User: A tryptophan sits on a strand amid leucines, tyrosines and acidic residues in this site on acyl carrier protein from Anaerococcus. I have a 72-residue minibinder for it.

Target: MKVRKPINLSWLVEKWTLIDEDSYLKNMWLNTESLDFIRINKEIQTAEDIEENYIDIDADVENFLLLPTADELDSQRLREAFVASLDRHQRDNFLDNYEGIAPREEFLDIVYEQGLEGQWNSFRDKAAADILLTWALEESIPVNKDMETININKL

Starting binder: SVELSARQRIAYAKNARYIAHLRGEEPPPFDLDRFDLEELERFKRFLEFQGAEKTGQEDLHAAVEAKIRELQ

Predicted complex (target, then binder):
């Protein structure tokens, strides 16, 4: 086993969700031996830096794996699932102030206004955990499931 | 002796092509015949998420779509 002990799912979620921009979530690589990350971000890195990063990744092909991209956790579907998961009273209040689940900015304003930040952050992290656990199983990476998961595609 | 998933095979092939592009070299061939329909659908989604126009991969995206239509 290239990784000597399982990676904690909560650690992987923390690292993956710290990247809030779509550009970071498109091209993030984990070294399964060192547990270091390489990120490719064309918006802030020079062409030379990007080339060096790709060369480093390619030089260690047995250990570097591409993490899930943001398309596996559709942010609009995530927001819709969160609202659907609320109890009826909370959901009715949310929908009275927000027609459908569309612009992210308006969604977060209502989450804040209704005191739902903790519930939202927890729900988002559990949805990310499901994506990352599925990815780890596909890639044969041992993971310690130290947090709950929610499959938003089954809601 | 680790067999790479389709996700990793696609990602590494894309890296090699991008490195060639940065160096002004002819990119290595990207053999779409090695992928089945499910793998091509995943690759199409990957290219669309990254914004094929932004990454200069419009021709590859079109070729993947054409291959999917051929296999359907």
């Amino acid at each position: 086993m290239k990784v000597r002990k399982p990676i904690n799912l909560s650690w992987l979620v923390e690292k993956w969700t710290l990247i809030d921009e779509d550009s970071y979530l498109k091209n993030m690589w984990l070294n399964t031996e060192s547990l270091d990350f390489i990120r490719i971000n064309k918006e802030i890195q020079t062409a030379e830096d990007i080339e060096e990063n790709y060369i480093d990744i390619d030089a260690d092909v047995e250990n570097f794996l591409l993490l899930p991209t943001a398309d596996e956790l559709d942010s609009q579907r995530l927001r819709e699932a969160f609202v659907a998961s609320l109890d009826r009273h909370q959901r009715d209040n949310f929908l009275d102030n927000y027609e459908g689940i569309a612009p992210r900015e308006e969604f977060l304003d209502i989450v804040y206004e209704q005191g739902l930040e903790g519930q939202w952050n927890s729900f988002r992290d559990k949805a990310a955990a499901d994506i990352l656990l599925t990815w780890a199983l596909e890639e044969s990476i041992p993971v310690n499931k130290d947090m709950e998961t929610i499959n938003i595609n089954k809601l | 002796s680790v067999e790479l998933s389709a996700r990793q095979r696609i990602a590494y092939a894309k890296n090699a092509r991008y490195i060639a592009h940065l160096r002004g070299e002819e990119p290595p061939p990207f053999d779409l015949d090695r992928f089945d329909l499910e793998e091509l659908e995943r690759f199409k989604r990957f290219l669309e998420f990254q914004g094929a126009e932004k990454t200069g991969q419009e021709d590859l995206h079109a070729a993947v779509e054409a291959k999917i239509r051929e296999l359907q």

Model: The structures and outcomes here all come from computation, with no measured affinities behind them.

User: Binder Q8, in helix 1, touches target L65, L66 and E139, hydrogen-bonding to E139 and the L66 backbone. Weaker or stronger with Q8H?

Model: Much weaker, in the prediction. No reliable bound arrangement emerges. The rigid ring probably cannot reproduce glutamine's reach and bonding geometry.

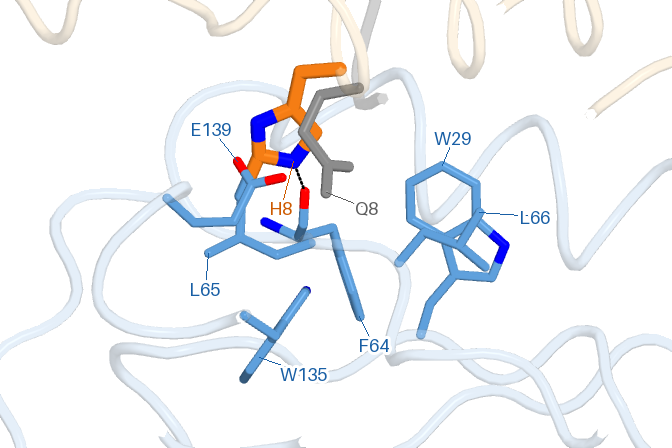
Q8H near target L65, L66 and E139, with the old side chain gray, the new one orange and target residues blue. Each close-up shows one of several predicted models, with close polar atoms joined by dashes; only those that persist from model to model count as bonds in the text.

User: Binder Q50, in helix 2, hydrogen-bonds to the target's K26 backbone. I'm deciding whether to order Q50E. Does it bind better or worse?

Model: Better; predicted binding improves, making this the best design so far. E50 hydrogen-bonds to target N27, and binder K54 gains a salt bridge with target E43. These polar links may explain the gain.

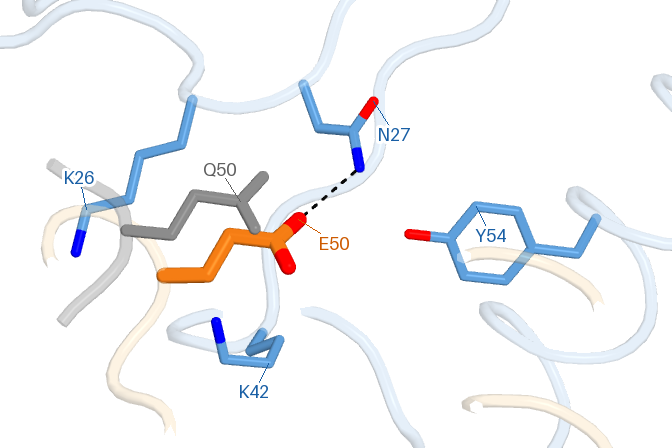
Q50E with target K26, N27 and K42.

User: Binder Y12, in helix 1, lies against target W29, I57, D58 and V61 and hydrogen-bonds to the F64 backbone. What's the likely effect of Y12L?

Model: Likely a loss in binding. Leucine keeps only W29 and V61, and binder R7 loses its salt bridges to target E138 and E139. Leucine seems too short for this space, and it has no hydroxyl to offer.

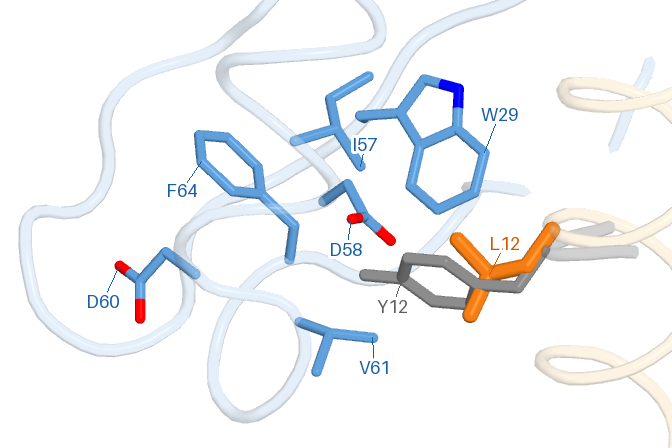
Y12L with target W29, V61 and F64.

User: Binder Q8 still bonds to target L66 and E139. Weaker or stronger with Q8W?

Model: Far weaker, as modelled. The binder has no dependable placement, which suggests that the bulky indole does not fit where glutamine does.

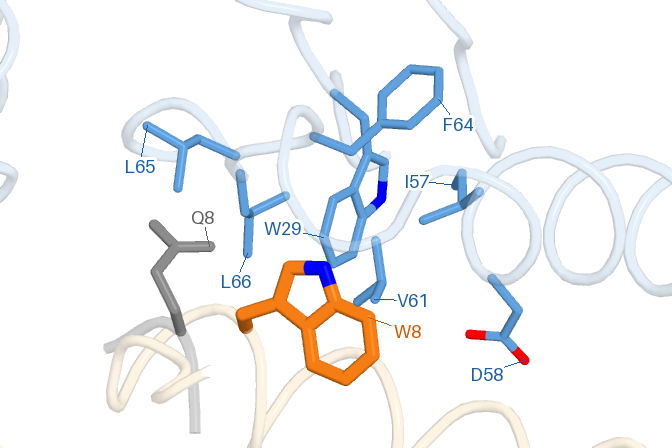
Q8W with target W29, L65 and L66.

User: Binder F46, in helix 2, rests on target L66 and T69. If I order F46Q, should I expect better or worse binding?

Model: Better; computed binding improves, and F46Q joins Q50E in the best design so far. Q46 meets target D71, binder E50 and T55 reach target Y24, and binder L22 reaches target A47. The links to target N27 and E43 disappear. A polar side chain may suit the acidic surroundings of D71, though the wider shift could also matter.

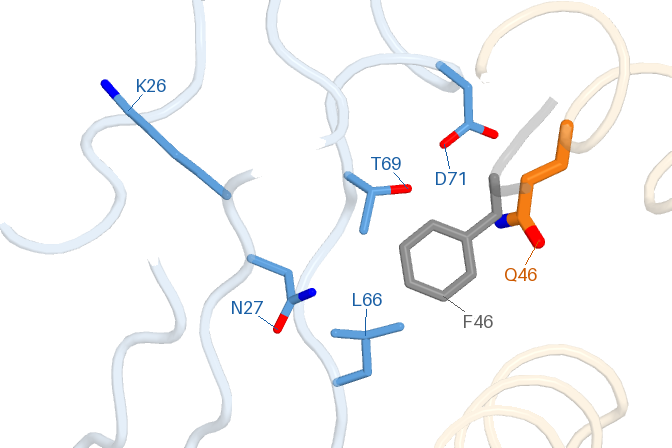
F46Q with target L66, T69 and D71.

User: What's the likely effect of Y12I, replacing the binder ring that spans target W29, I57, D58 and V61?

Model: Likely a large loss in binding. Isoleucine only grazes W29 and V61, and binder Q8 loses its hydrogen bonds to target L66 and E139. A short side chain branched near the backbone probably fills this space poorly and unsettles its neighbor.

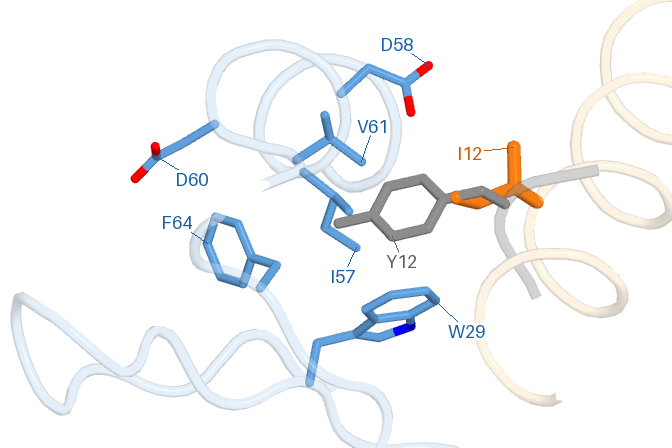
Y12I with target W29, I57 and V61.

User: Y12F keeps that ring but removes the hydroxyl bonded to the target's F64 backbone. Weaker or stronger?

Model: Weaker, by prediction. Phenylalanine retains the contacts with target W29, I57, D58 and V61 but lacks the hydrogen bond, so the hydroxyl itself appears to contribute.

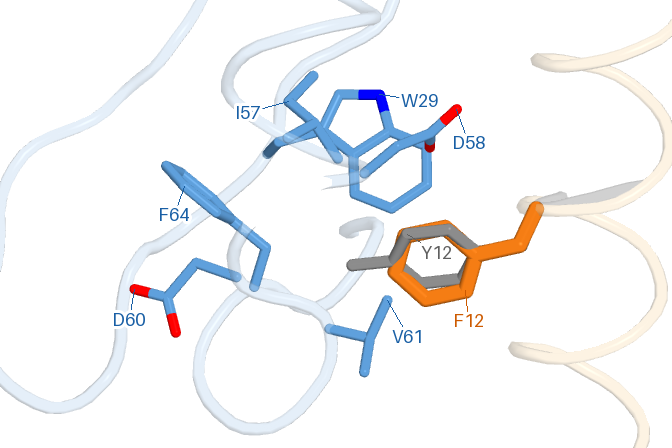
Y12F with target W29, D58 and F64.

User: Binder E50 now leans on target Y24. I'm considering ordering E50L. Better or worse than the best design so far?

Model: Worse; predicted binding drops. Leucine contacts target L25 instead, and binder F49 also loses Y24. Glutamate may hold this end of helix 2 in a more favorable position.

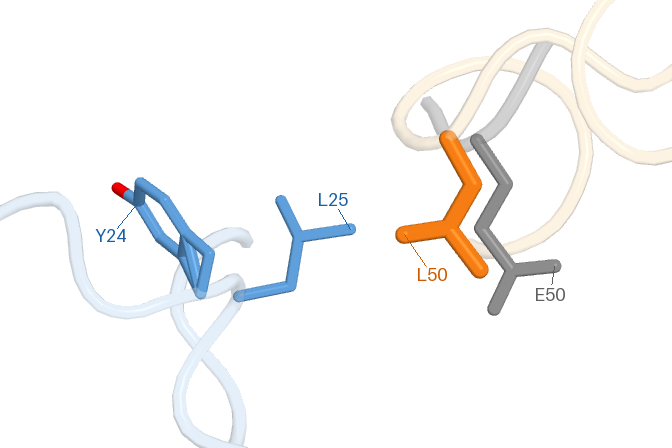
E50L with target Y24 and L25.

User: Binder S5, in the loop before helix 1, hydrogen-bonds to target E139. What's the likely effect of S5M?

Model: A loss in binding is expected. Methionine touches E139 without the hydrogen bond, and binder N15 loses contact with target W29. A greasy side chain is probably a poorer partner for a carboxylate.

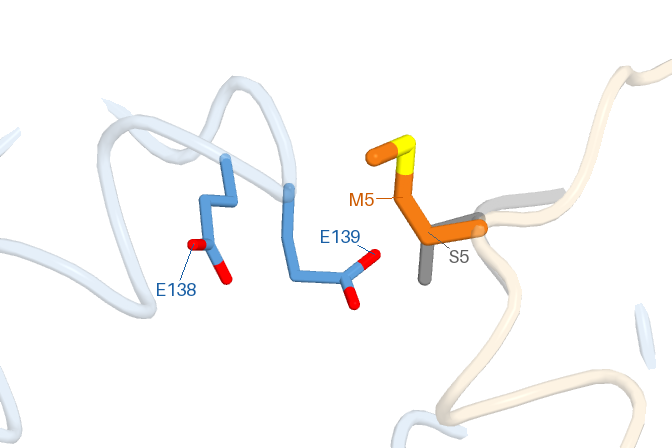
S5M with target E138 and E139.

User: Binder A11, in helix 1, nestles against target W29 and L66. Weaker or stronger with A11L?

Model: Much weaker, according to the prediction, which yields no trustworthy complex. The helix presumably passes too close to the target here to accommodate leucine.

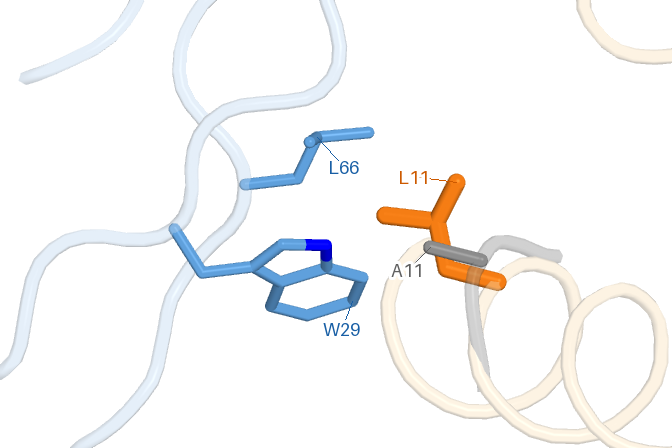
A11L with target W29 and L66.

User: Q8V replaces the binder glutamine bonded to target L66 and E139. Before I order it, does it bind better or worse?

Model: Worse; modelled binding drops. Valine touches target W29 but makes neither bond, and binder S5 and Y12 lose their bonds to target E139 and F64. A new bond from Y12 to target D58 apparently cannot compensate. All three replacements suggest that position 8 needs a slender, polar side chain.

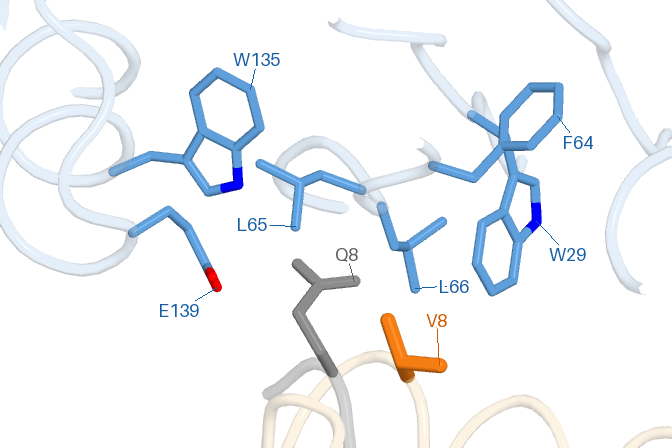
Q8V with target W29, L66 and E139.

User: What's the likely effect of E50S, shortening the binder glutamate that rests on target Y24?

Model: Likely a loss in binding. Serine only brushes target Y24 and L25, and binder T55 loses Y24, although binder K54 gains a hydrogen bond to it. Since glutamine and leucine also trail glutamate, both reach and charge may count.

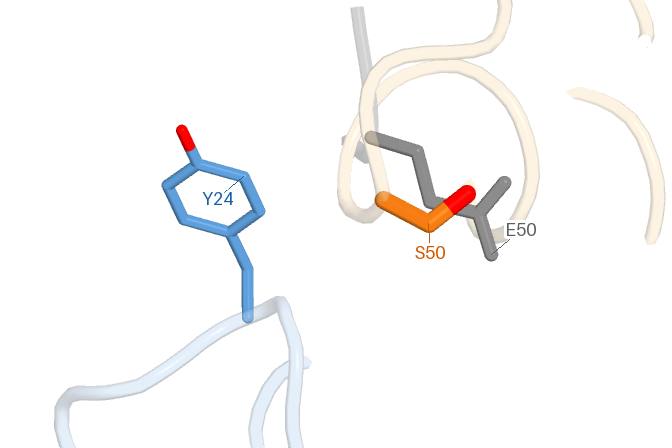
E50S with target Y24.

User: Binder S1, at the start of the chain, has no lasting contact with the target. Weaker or stronger with S1D?

Model: Neither; predicted binding is about the same, and the mutation is not kept. Aspartate finds no steady partner either, which probably explains the indifference.

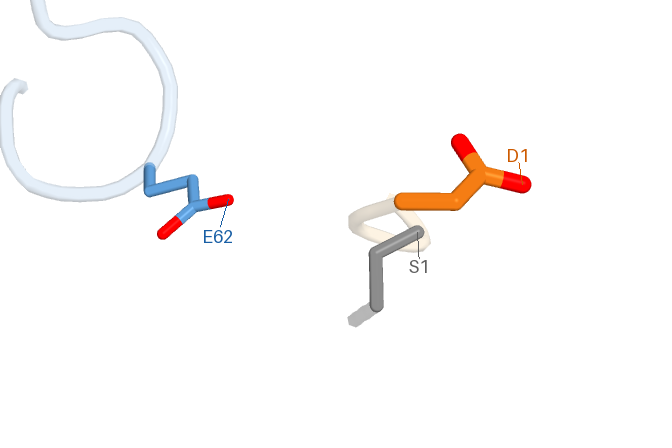
S1D with target E62.

User: Binder L4, in the opening loop, just skims target V61. Would an order of L4V get me a better or worse binder?

Model: Worse; computed binding drops. Valine has no persistent target contact, but losing so faint a touch does not clearly explain the result.

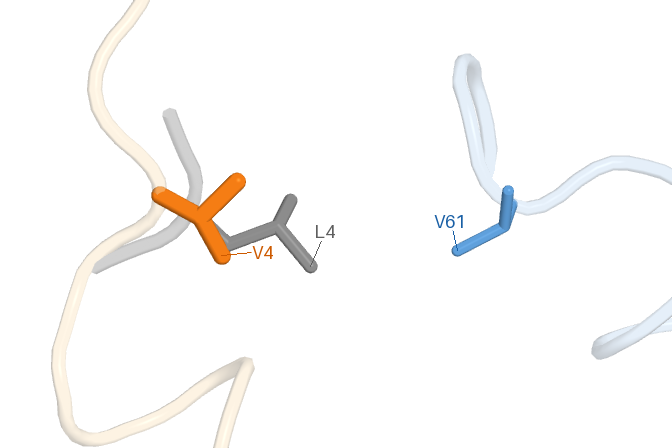
L4V with target V61.

User: What's the likely effect of A11S, where the binder's alanine meets target W29 and L66?

Model: Likely a loss in binding. Serine keeps both contacts, while binder T55 loses target Y24. Burying a hydroxyl against nonpolar groups may be costly. Together with A11L, this suggests a need for something both small and nonpolar.

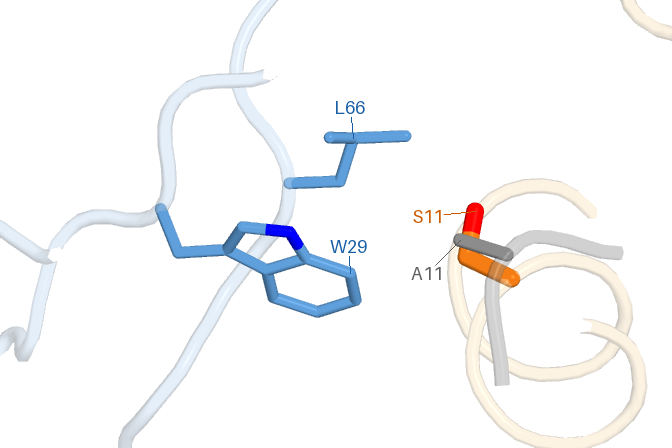
A11S with target W29 and L66.

User: Binder Y18, in helix 1, covers target K42, I50 and Y54. Weaker or stronger with Y18T?

Model: Neither, as modelled, so Y18 stays. Threonine keeps only Y54, but binder N15 gains a hydrogen bond to target D58, and binder L22 and R23 settle against target I50 and E51. Those gains may offset the missing ring.

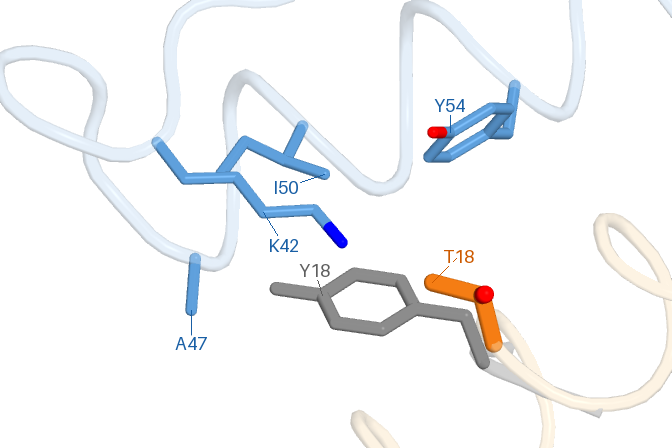
Y18T with target K42, I50 and Y54.

User: Binder N15, in helix 1, touches target W29 and Y54. I'm deciding whether to order N15D. Better or worse than the best design so far?

Model: Far better; predicted binding improves greatly, and the mutation is kept. D15 forms a salt bridge with target K42 and hydrogen-bonds to Y54 while still lying against it. The binder shifts, bringing its V2 to target V61 and its R7 to target L66 and P68, while its S5, R7 and Q8 lose their bonds to target E139. Pairing with K42 probably drives the gain and may ease repulsion from nearby binder K14.

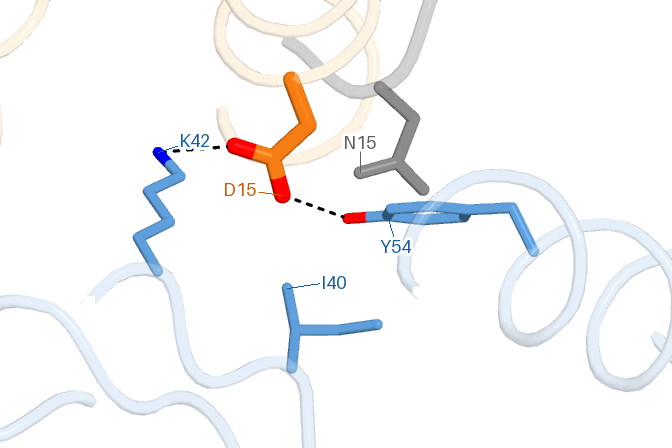
N15D with target I40, K42 and Y54, the old binder overlaid on the new pose.

User: Binder I19, in helix 1, sits against target I50 and E51. What's the likely effect of I19A?

Model: A large loss in binding is predicted. Alanine touches target A47 instead, and binder R7 and R42 lose salt bridges to target E138 and E72, respectively. Binder Y18 gains a bond to the target's K42 backbone, but isoleucine's bulk seems necessary to seat the helix.

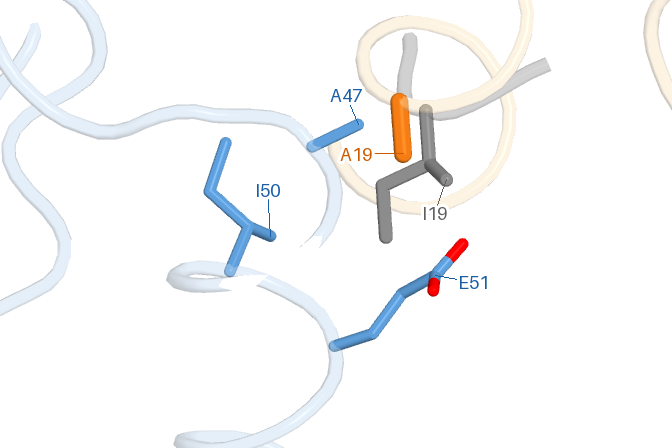
I19A with target A47, I50 and E51.

User: Which design comes out best overall?

Model: The one carrying N15D+F46Q+Q50E, which has a confidently modelled interface and far better predicted binding than the start.

Its sequence: SVELSARQRIAYAKDARYIAHLRGEEPPPFDLDRFDLEELERFKRQLEFEGAEKTGQEDLHAAVEAKIRELQ

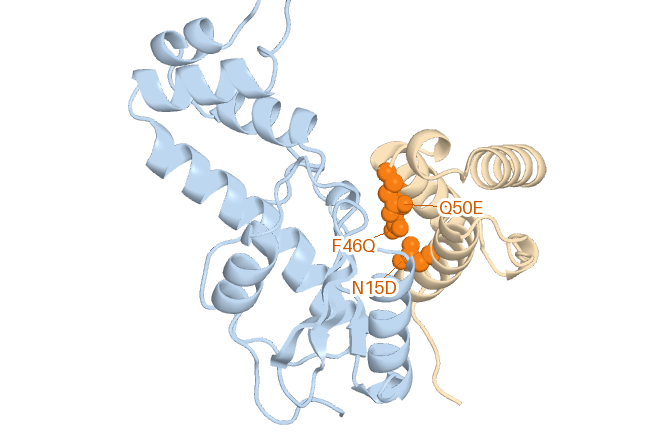
The final complex, with the target pale blue, the binder pale orange and the side chains changed from the start as orange spheres.

User: What does this target want from a binder?

Model: The predictions favor a helix fitted closely across target W29, L66 and Y54. On the binder, that means glutamine at 8 to bond with the target's L66 backbone, alanine at 11 where room appears scarce, and tyrosine at 12 for both ring and hydroxyl, which bonds to target D58 in the final model. Aspartate at 15 pairs with target K42 and Y54, and isoleucine at 19 supplies bulk against target I50.

Around that core, they favor glutamine at binder position 46 and glutamate at 50, which end up hydrogen-bonded to target T69 and salt-bridged to target K42, respectively. Binder R7, R23 and R42 meet the target's glutamates, while binder positions 1 and 18 tolerate the changes tried.

The changes to avoid, by these predictions, are rings or valine at binder position 8, added size or polarity at 11, loss of the ring or hydroxyl at 12, and trimming at 19. Valine at 4, methionine at 5 and neutral side chains at 50 are also disfavored.